# Designing a minibinder against TsaE

How does a small protein grip a surface that combines an open strand edge, hydrophobic loop residues and charges of both signs? The strand offers hydrogen bonds, the loop offers surface to bury, and each charged group needs either water or a partner. That is the problem posed by our target, the tRNA threonylcarbamoyladenosine biosynthesis protein TsaE from unclassified Rickettsiales.

Here is the target sequence: MKDEFKFFLRNLNDTRNLANYLSKEVEKKAFISLKGDLGAGKTTFARYFVNAFSKKEIKVLSPTFPLVQVYEFSGFNIWHFDLYRLKKESEIFDLDYELALDDIILMEWPDRIKNYLPNDRIEITFNEDKNFNKYIDLRTFGNIKLKRKFK

And here is our starting binder, 92 residues long: SLEELRERIRRRISRVLNIPERNVRVEIREIEREEGGRIVRGYLVKVRINLEGGYPDYVSITMLFEDDSPEEILRLVIRAVRMYVLGEEVEE

Structure prediction before any mutation:
């Protein structure tokens, strides 16, 4: 049975709570795709997620020019991909994608490599309604199962 | 040469971040890219930085360049390091 839920992001603390929840749900291997328009909250989520593992606050900016940033922790790494500027799907393999699949991946603009997305993944879609209310839809794919309830 | 560019990038990052040169590794690999049915030369630049006493222990940034000159590559890599490691807003 796939997991699916919707969650409103009324403030930055809501985004932080979502990130902290997922940081405790993932093990040392995970794929989290982050879908949504520019400015929708993807990078803010990524920042809180990476910082959930850090002793010192790390500035995490959208890697619009760099295609990938890697944060190396003891025993695992977090790979933050932003594929906005990716020109061809196959270029992902020049970015150590096969190695990254054994670690934790946060991927912005995942549809740029739609044919290479792993079956086992968490997908978060960042949305904004007509009243500028931000919310996310979260879905799990493949064999991914969330053990803890969120909310 | 690419070796000269790699060392220039490494030393400049060391100075910008105020960390020992041994804490900075730079790799440059030449790659082929397709653009409009043509094959053009590109460069994959990877920077790995040992943060000593931090958690994470290292931060890496990977960038892809096309027909940029060595001077442009150096400038853009340093800009990226300032933005993504130091958190600076870098103006162009």
């Amino acid at each position: 049975m796939k997991d699916e839920f919707k969650f409103f992001l009324r403030n930055l603390n809501d985004t932080r709570n979502l990130a902290n929840y997922l940081s405790k749900e993932v093990e040392k291997k995970a794929f989290i795709s982050l879908k949504g328009d520019l400015g929708a909250g993807k990078t803010t989520f990524a920042r809180y997620f990476v910082n959930a593992f850090s002793k010192k606050e790390i500035k995490v900016l959208s890697p619009t020019f760099p295609l990938v940033q890697v944060y190396e922790f003891s025993g695992f790494n977090i790979w933050h991909f932003d594929l906005y500027r990716l020109k061809k799907e196959s270029e992902i393999f020049d970015l150590d994608y096969e190695l990254a699949l054994d670690d934790i991946i946060l991927m912005e603009w995942p549809d740029r490599i739609k044919n290479y997305l792993p079956n086992d993944r968490i997908e978060i879609t960042f949305n904004e309604d007509k009243n500028f209310n931000k919310y996310i839809d979260l879905r799990t794919f493949g064999n991914i199962k969330l053990k803890r309830k969120f909310k | 040469s690419l070796e000269e560019l790699r060392e220039r990038i490494r030393r400049r990052i060391s100075r910008v971040l105020n960390i020992p040169e041994r804490n900075v590794r730079v790799e440059i690999r030449e790659i082929e890219r397709e653009e409009g049915g043509r094959i053009v030369r590109g460069y994959l630049v990877k920077v790995r930085i040992n943060l000593e006493g931090g958690y994470p222990d290292y931060v890496s940034i990977t960038m892809l360049f096309e027909d940029d000159s060595p001077e442009e590559i150096l400038r853009l890599v340093i800009r990226a390091v300032r933005m993504y490691v130091l958190g600076e807003e870098v103006e162009e």

Every structure and every effect on binding here is computed, not measured.

At the start, the binder's third strand pairs with the backbone of target Val68, Val70 and Glu72. Its second helix meets the target loop around Phe65 and Pro66, while its first two strands supply salt bridges. Each design is made from the best design so far and compared with it.

1. Scoring L44F + K46R suggests poorer predicted binding. Both substitutions sit on the binder's second strand. Phe44 rests against target Asp94, which leucine only grazed, and Arg46 keeps lysine's salt bridge to target Asp96. A hydrophobic ring may be a poor neighbour for a carboxylate, but we cannot separate the two changes.

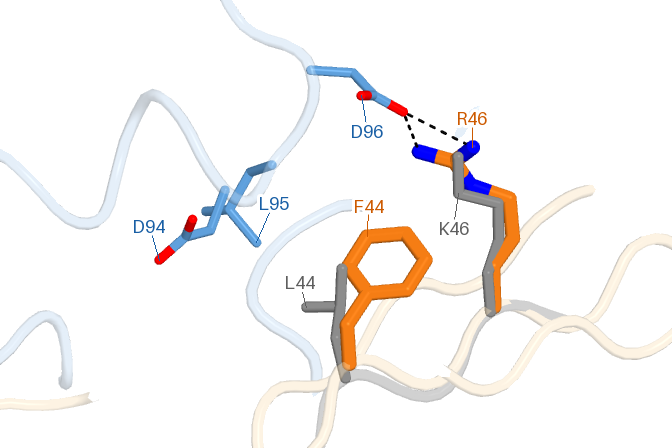
L44F + K46R beside target Asp94, Leu95 and Asp96, with old side chains gray, new ones orange and target residues blue. Here and below, any dashes link polar atoms that lie close in one sampled model; the text counts only contacts that most of the models share.

2. For Y55H + P56K, the predicted consequence for complex formation is a large loss. In the starting binder's loop, Tyr55 lies against target Phe53, Lys55 and Phe73, while Pro56 nestles among target Ile58, Tyr71, Glu72 and Phe73. The variant cannot be placed reliably, so its contacts are unknown. Perhaps a flexible, charged lysine suits this largely hydrophobic patch less well than a rigid proline.

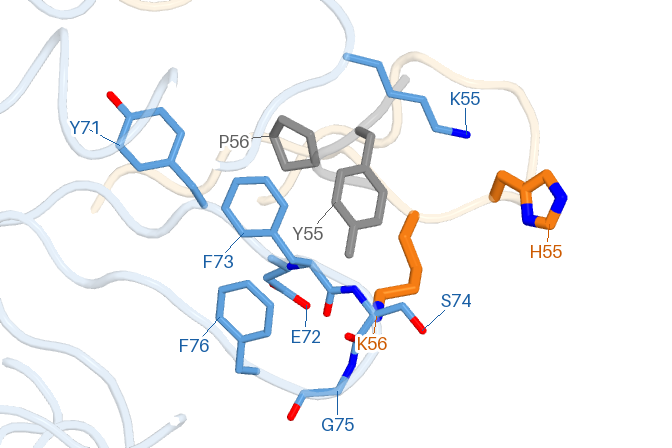
Y55H + P56K laid onto the earlier design's pose, near target Lys55, Tyr71, Glu72 and Phe73.

3. The predicted affinity with L76Q roughly equals that of the best design so far. On the binder's second helix, glutamine meets target Phe65 as leucine did, presumably using its methylene groups. We keep leucine.

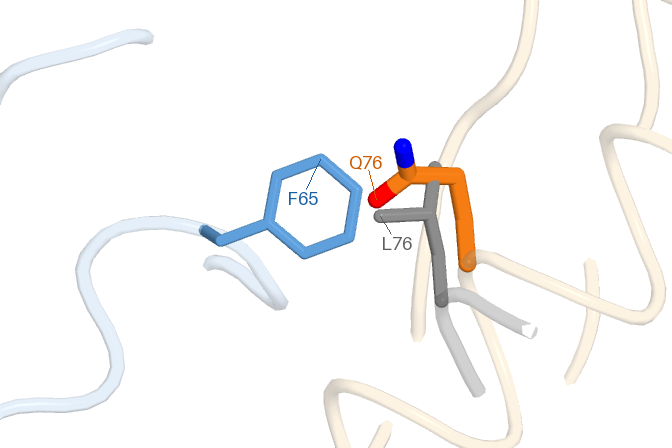
L76Q beside target Phe65.

4. Scoring D57N predicts essentially unchanged binding. This residue on the binder's third strand pairs with target Glu72 through the backbone, which aspartate and asparagine can do equally well. The starting design stays in place.

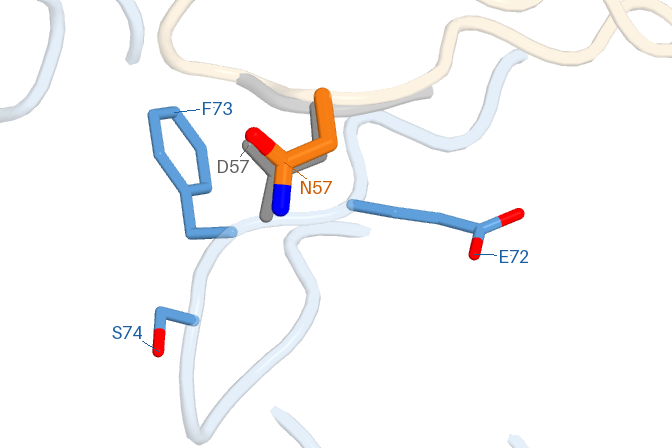
D57N beside target Glu72, Phe73 and Ser74.

5. Y84V brings a computed gain in complex formation. On the binder's second helix, tyrosine touched target Leu61, Ser62, Pro63, Pro66 and Gln69, and hydrogen-bonded to the loop backbone. Valine retains only the Gln69 contact. Elsewhere, binder Arg33 settles against target Lys87, and binder Ser60 loses a hydrogen bond to target Glu72. The contacts alone do not explain the gain, though the ring may have crowded the loop. We carry Y84V forward.

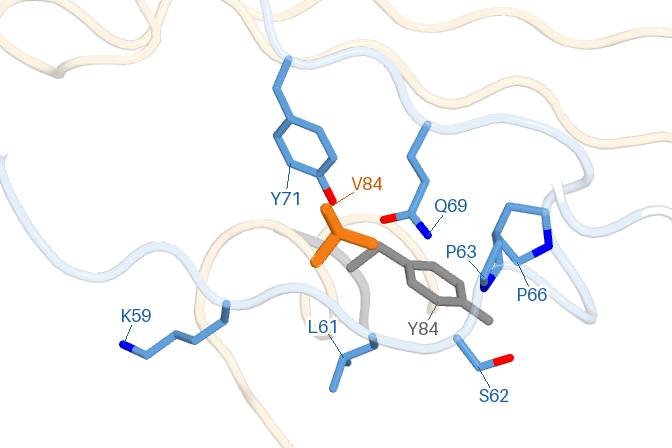
Y84V among target Leu61, Ser62, Pro63, Pro66 and Gln69.

6. The expected affinity with I61A + V84H trails that of the best design so far. The binder shifts, and position 61 on its third strand trades contact with target Pro66 for a backbone hydrogen bond to target Val68. Binder His84 reaches target Leu61 and Pro63 as well as Gln69. Either the lost hydrophobic contact or the return of a ring could be responsible.

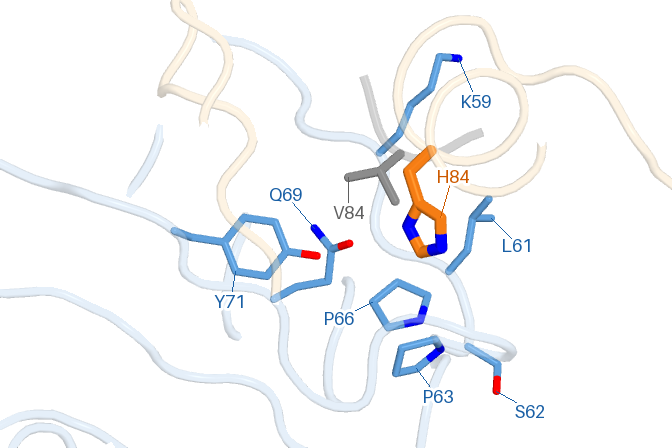
V84H near target Leu61, Pro63 and Gln69.

7. Scoring Y58W + L64F points to weaker predicted binding. On the binder's third strand, Trp58 preserves tyrosine's backbone pairing and contact with target Glu72. Binder Phe64, however, only brushes target Leu67, where leucine sat closely, and loses a backbone hydrogen bond to target Arg85. That makes position 64 the likelier cause, without isolating it.

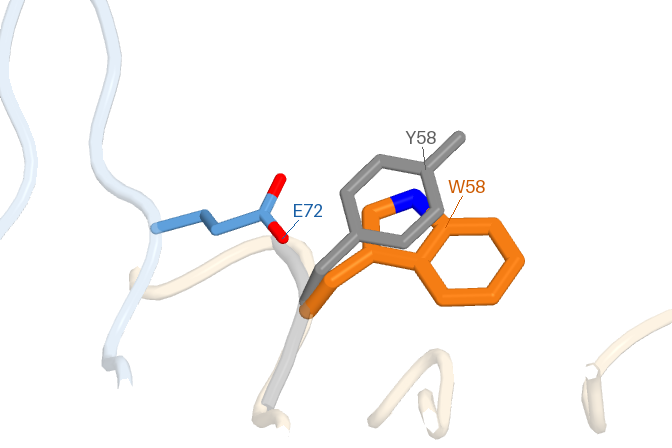
Y58W beside target Glu72.

8. For I61A alone, the modelled effect on complex formation is a loss. Binder Ile61 leaned on target Pro66, whereas alanine scarcely reaches it, and binder Tyr55 loses its backbone bond to target Lys55. The larger side chain probably fills useful space. This substitution could therefore account for design 6 without any harm from histidine.

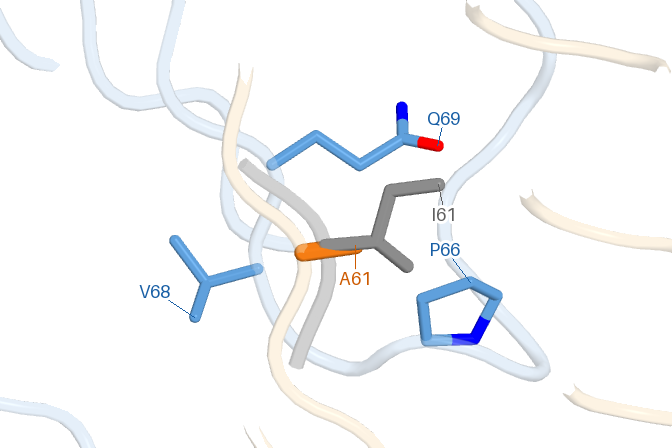
I61A near target Pro66, Val68 and Gln69.

9. The predicted affinity with R33A + L86A falls far below that of the best design so far. Arg33, on the binder's first strand, formed a salt bridge with target Glu91, despite lying against the like-charged target Lys87. Leu86, on the binder's second helix, had no consistent target partner. No dependable arrangement emerges for the variant. Losing the bridge is a plausible cause, but removing leucine might also disturb the binder's fold.

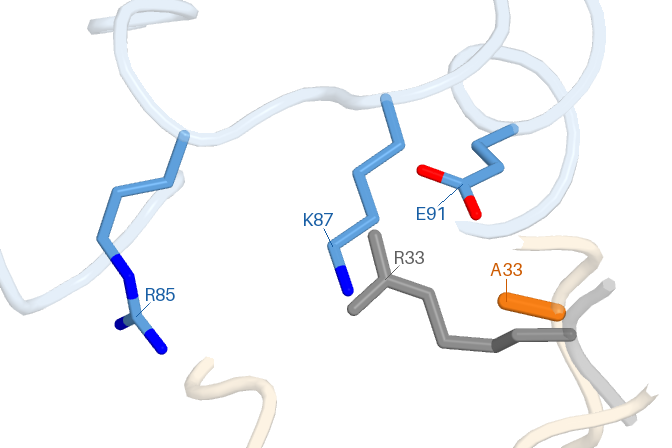
R33A laid onto the earlier design's pose, near target Arg85, Lys87 and Glu91.

10. Scoring V84Q suggests about the same predicted binding. The binder shifts, and glutamine keeps the contact with target Gln69 while adding hydrogen bonds to target Tyr71 and the backbone of target Lys59. These may merely repay the cost of shedding water and of bonds lost elsewhere. Valine stays.

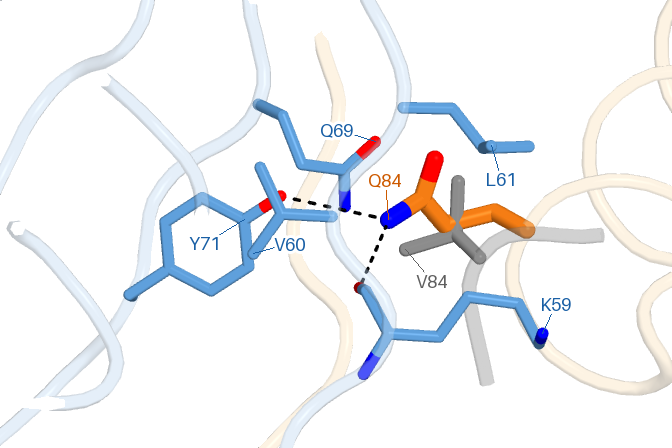
V84Q near target Lys59, Gln69 and Tyr71.

11. S60A carries a predicted loss in complex formation. On the binder's third strand, alanine keeps serine's backbone pairing and contact with target Val70, so the local contacts offer no explanation. Farther away, binder Arg29 and Leu44 both lose their hold on target Asp94, hinting at an indirect effect.

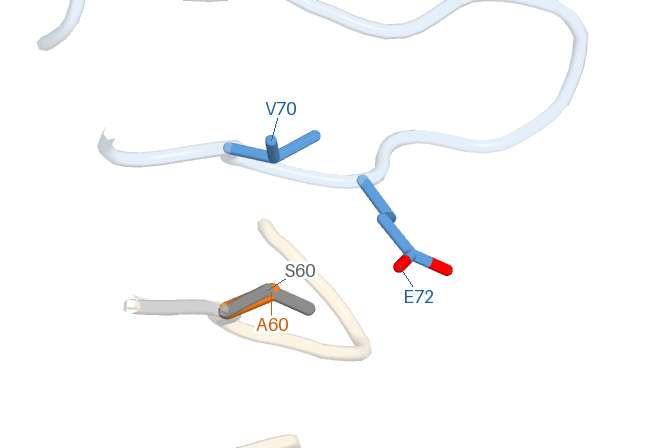
S60A beside target Val70 and Glu72.

12. The computed affinity with I31Y trails that of the best design so far. On the binder's first strand, isoleucine only skimmed target Asp94, and tyrosine only skims target Glu91. Binder Arg33 gains contact with that glutamate, but binder Glu35 loses its salt bridge to target Lys87, and binder Arg29 its bond to target Asp94. The ring may unsettle its charged neighbours.

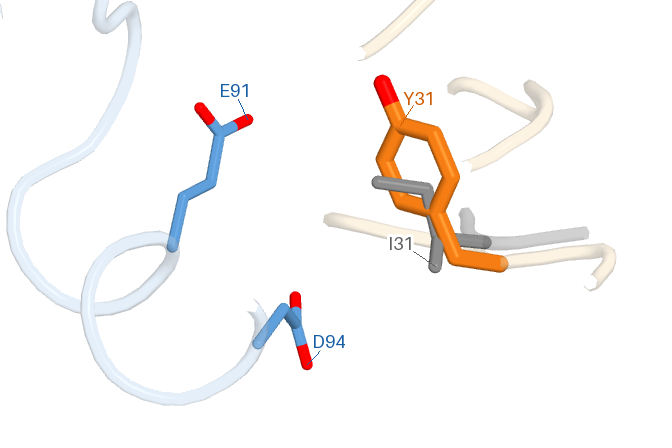
I31Y near target Glu91 and Asp94.

13. Scoring Y55E + Y58Q predicts little change in binding. Binder Glu55 gives up tyrosine's contacts with target Phe53, Ser54 and Phe73, yet keeps the backbone bond to target Lys55. Binder Gln58 still pairs with target Glu72. Both rings appear dispensable, which turns suspicion in design 2 toward P56K. Neither substitution is carried forward.

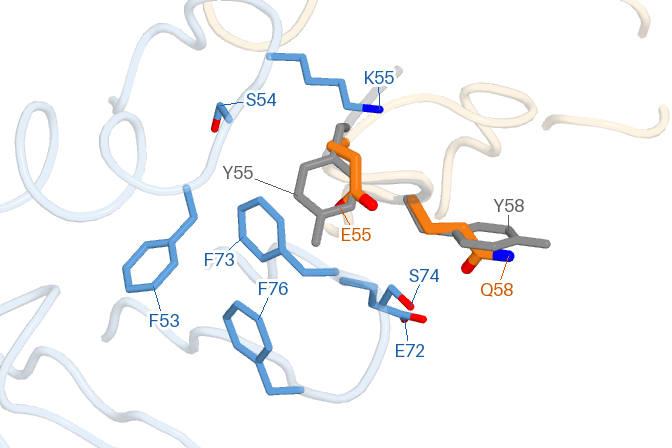
Y55E + Y58Q near target Phe53, Lys55, Glu72 and Phe73.

14. With R48Y, the expected consequence for complex formation is a large loss. Arg48, on the binder's second strand, made a salt bridge to target Glu72, while tyrosine finds no lasting partner. Binder Tyr55 also loses its backbone bond to target Lys55, and binder Ser60 its packing against target Val70. The charge pair probably helps anchor the paired strands.

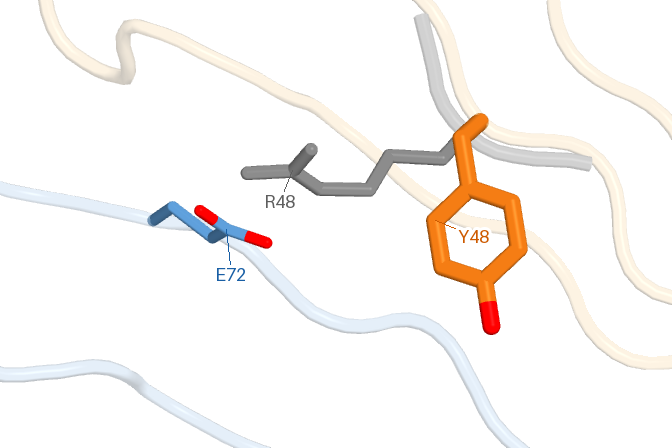
R48Y beside target Glu72.

15. The predicted affinity with D57N + A80N exceeds that of the best design so far. Binder Asn57 keeps its backbone pairing with target Glu72 and adds another hydrogen bond and closer contact. On the binder's second helix, Asn80 lies against target Phe65 and Pro66, where alanine hardly reached the proline. The binder shifts, and its Val59 now pairs with target Val70. D57N alone was neutral in design 4, but Tyr84 was then present, so neither substitution earns sole credit. We keep both.

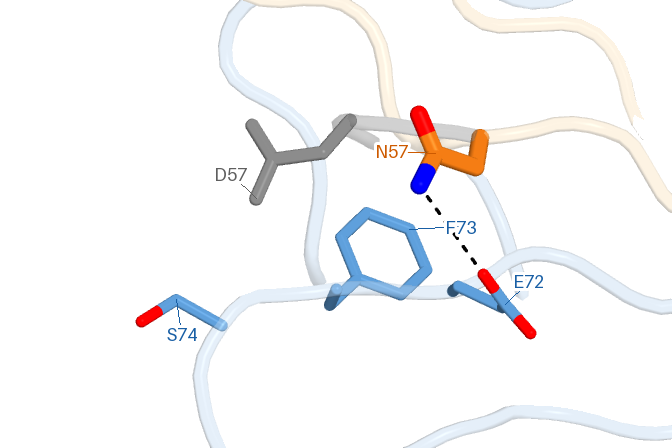
D57N alongside target Glu72, Phe73 and Ser74.

The best design overall is therefore D57N + A80N + Y84V. Its interface is modelled with confidence, and it is predicted to bind far better than the start.

Here is its sequence: SLEELRERIRRRISRVLNIPERNVRVEIREIEREEGGRIVRGYLVKVRINLEGGYPNYVSITMLFEDDSPEEILRLVIRNVRMVVLGEEVEE

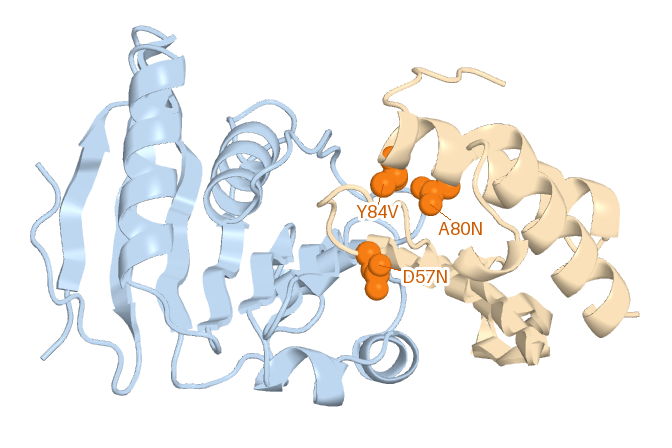
The whole final complex, with the target pale blue, the binder pale orange and the side chains of D57N + A80N + Y84V as orange spheres.

So what does this target want? The predictions favor a binder strand paired along target Val68, Val70 and Glu72, supplied in the final design by Ile61, Val59 and Asn57. They also favor positive partners for the target's acids. The clearest case is binder Arg48 opposite target Glu72, with less direct support for binder Arg33 opposite target Glu91.

Around those anchors, the predictions favor a substantial hydrophobic side chain at binder position 61, serine over alanine at 60, and probably proline at 56. Asparagines at 57 and 80 do well together, and valine or glutamine suits 84, while 55, 58 and 76 tolerate some polar replacements. They argue against trimming binder Ile61, against tyrosine at 31, 48 or 84, and more tentatively against phenylalanine at 44 or 64. On this surface, a bigger ring with more contacts does not by itself improve predicted binding.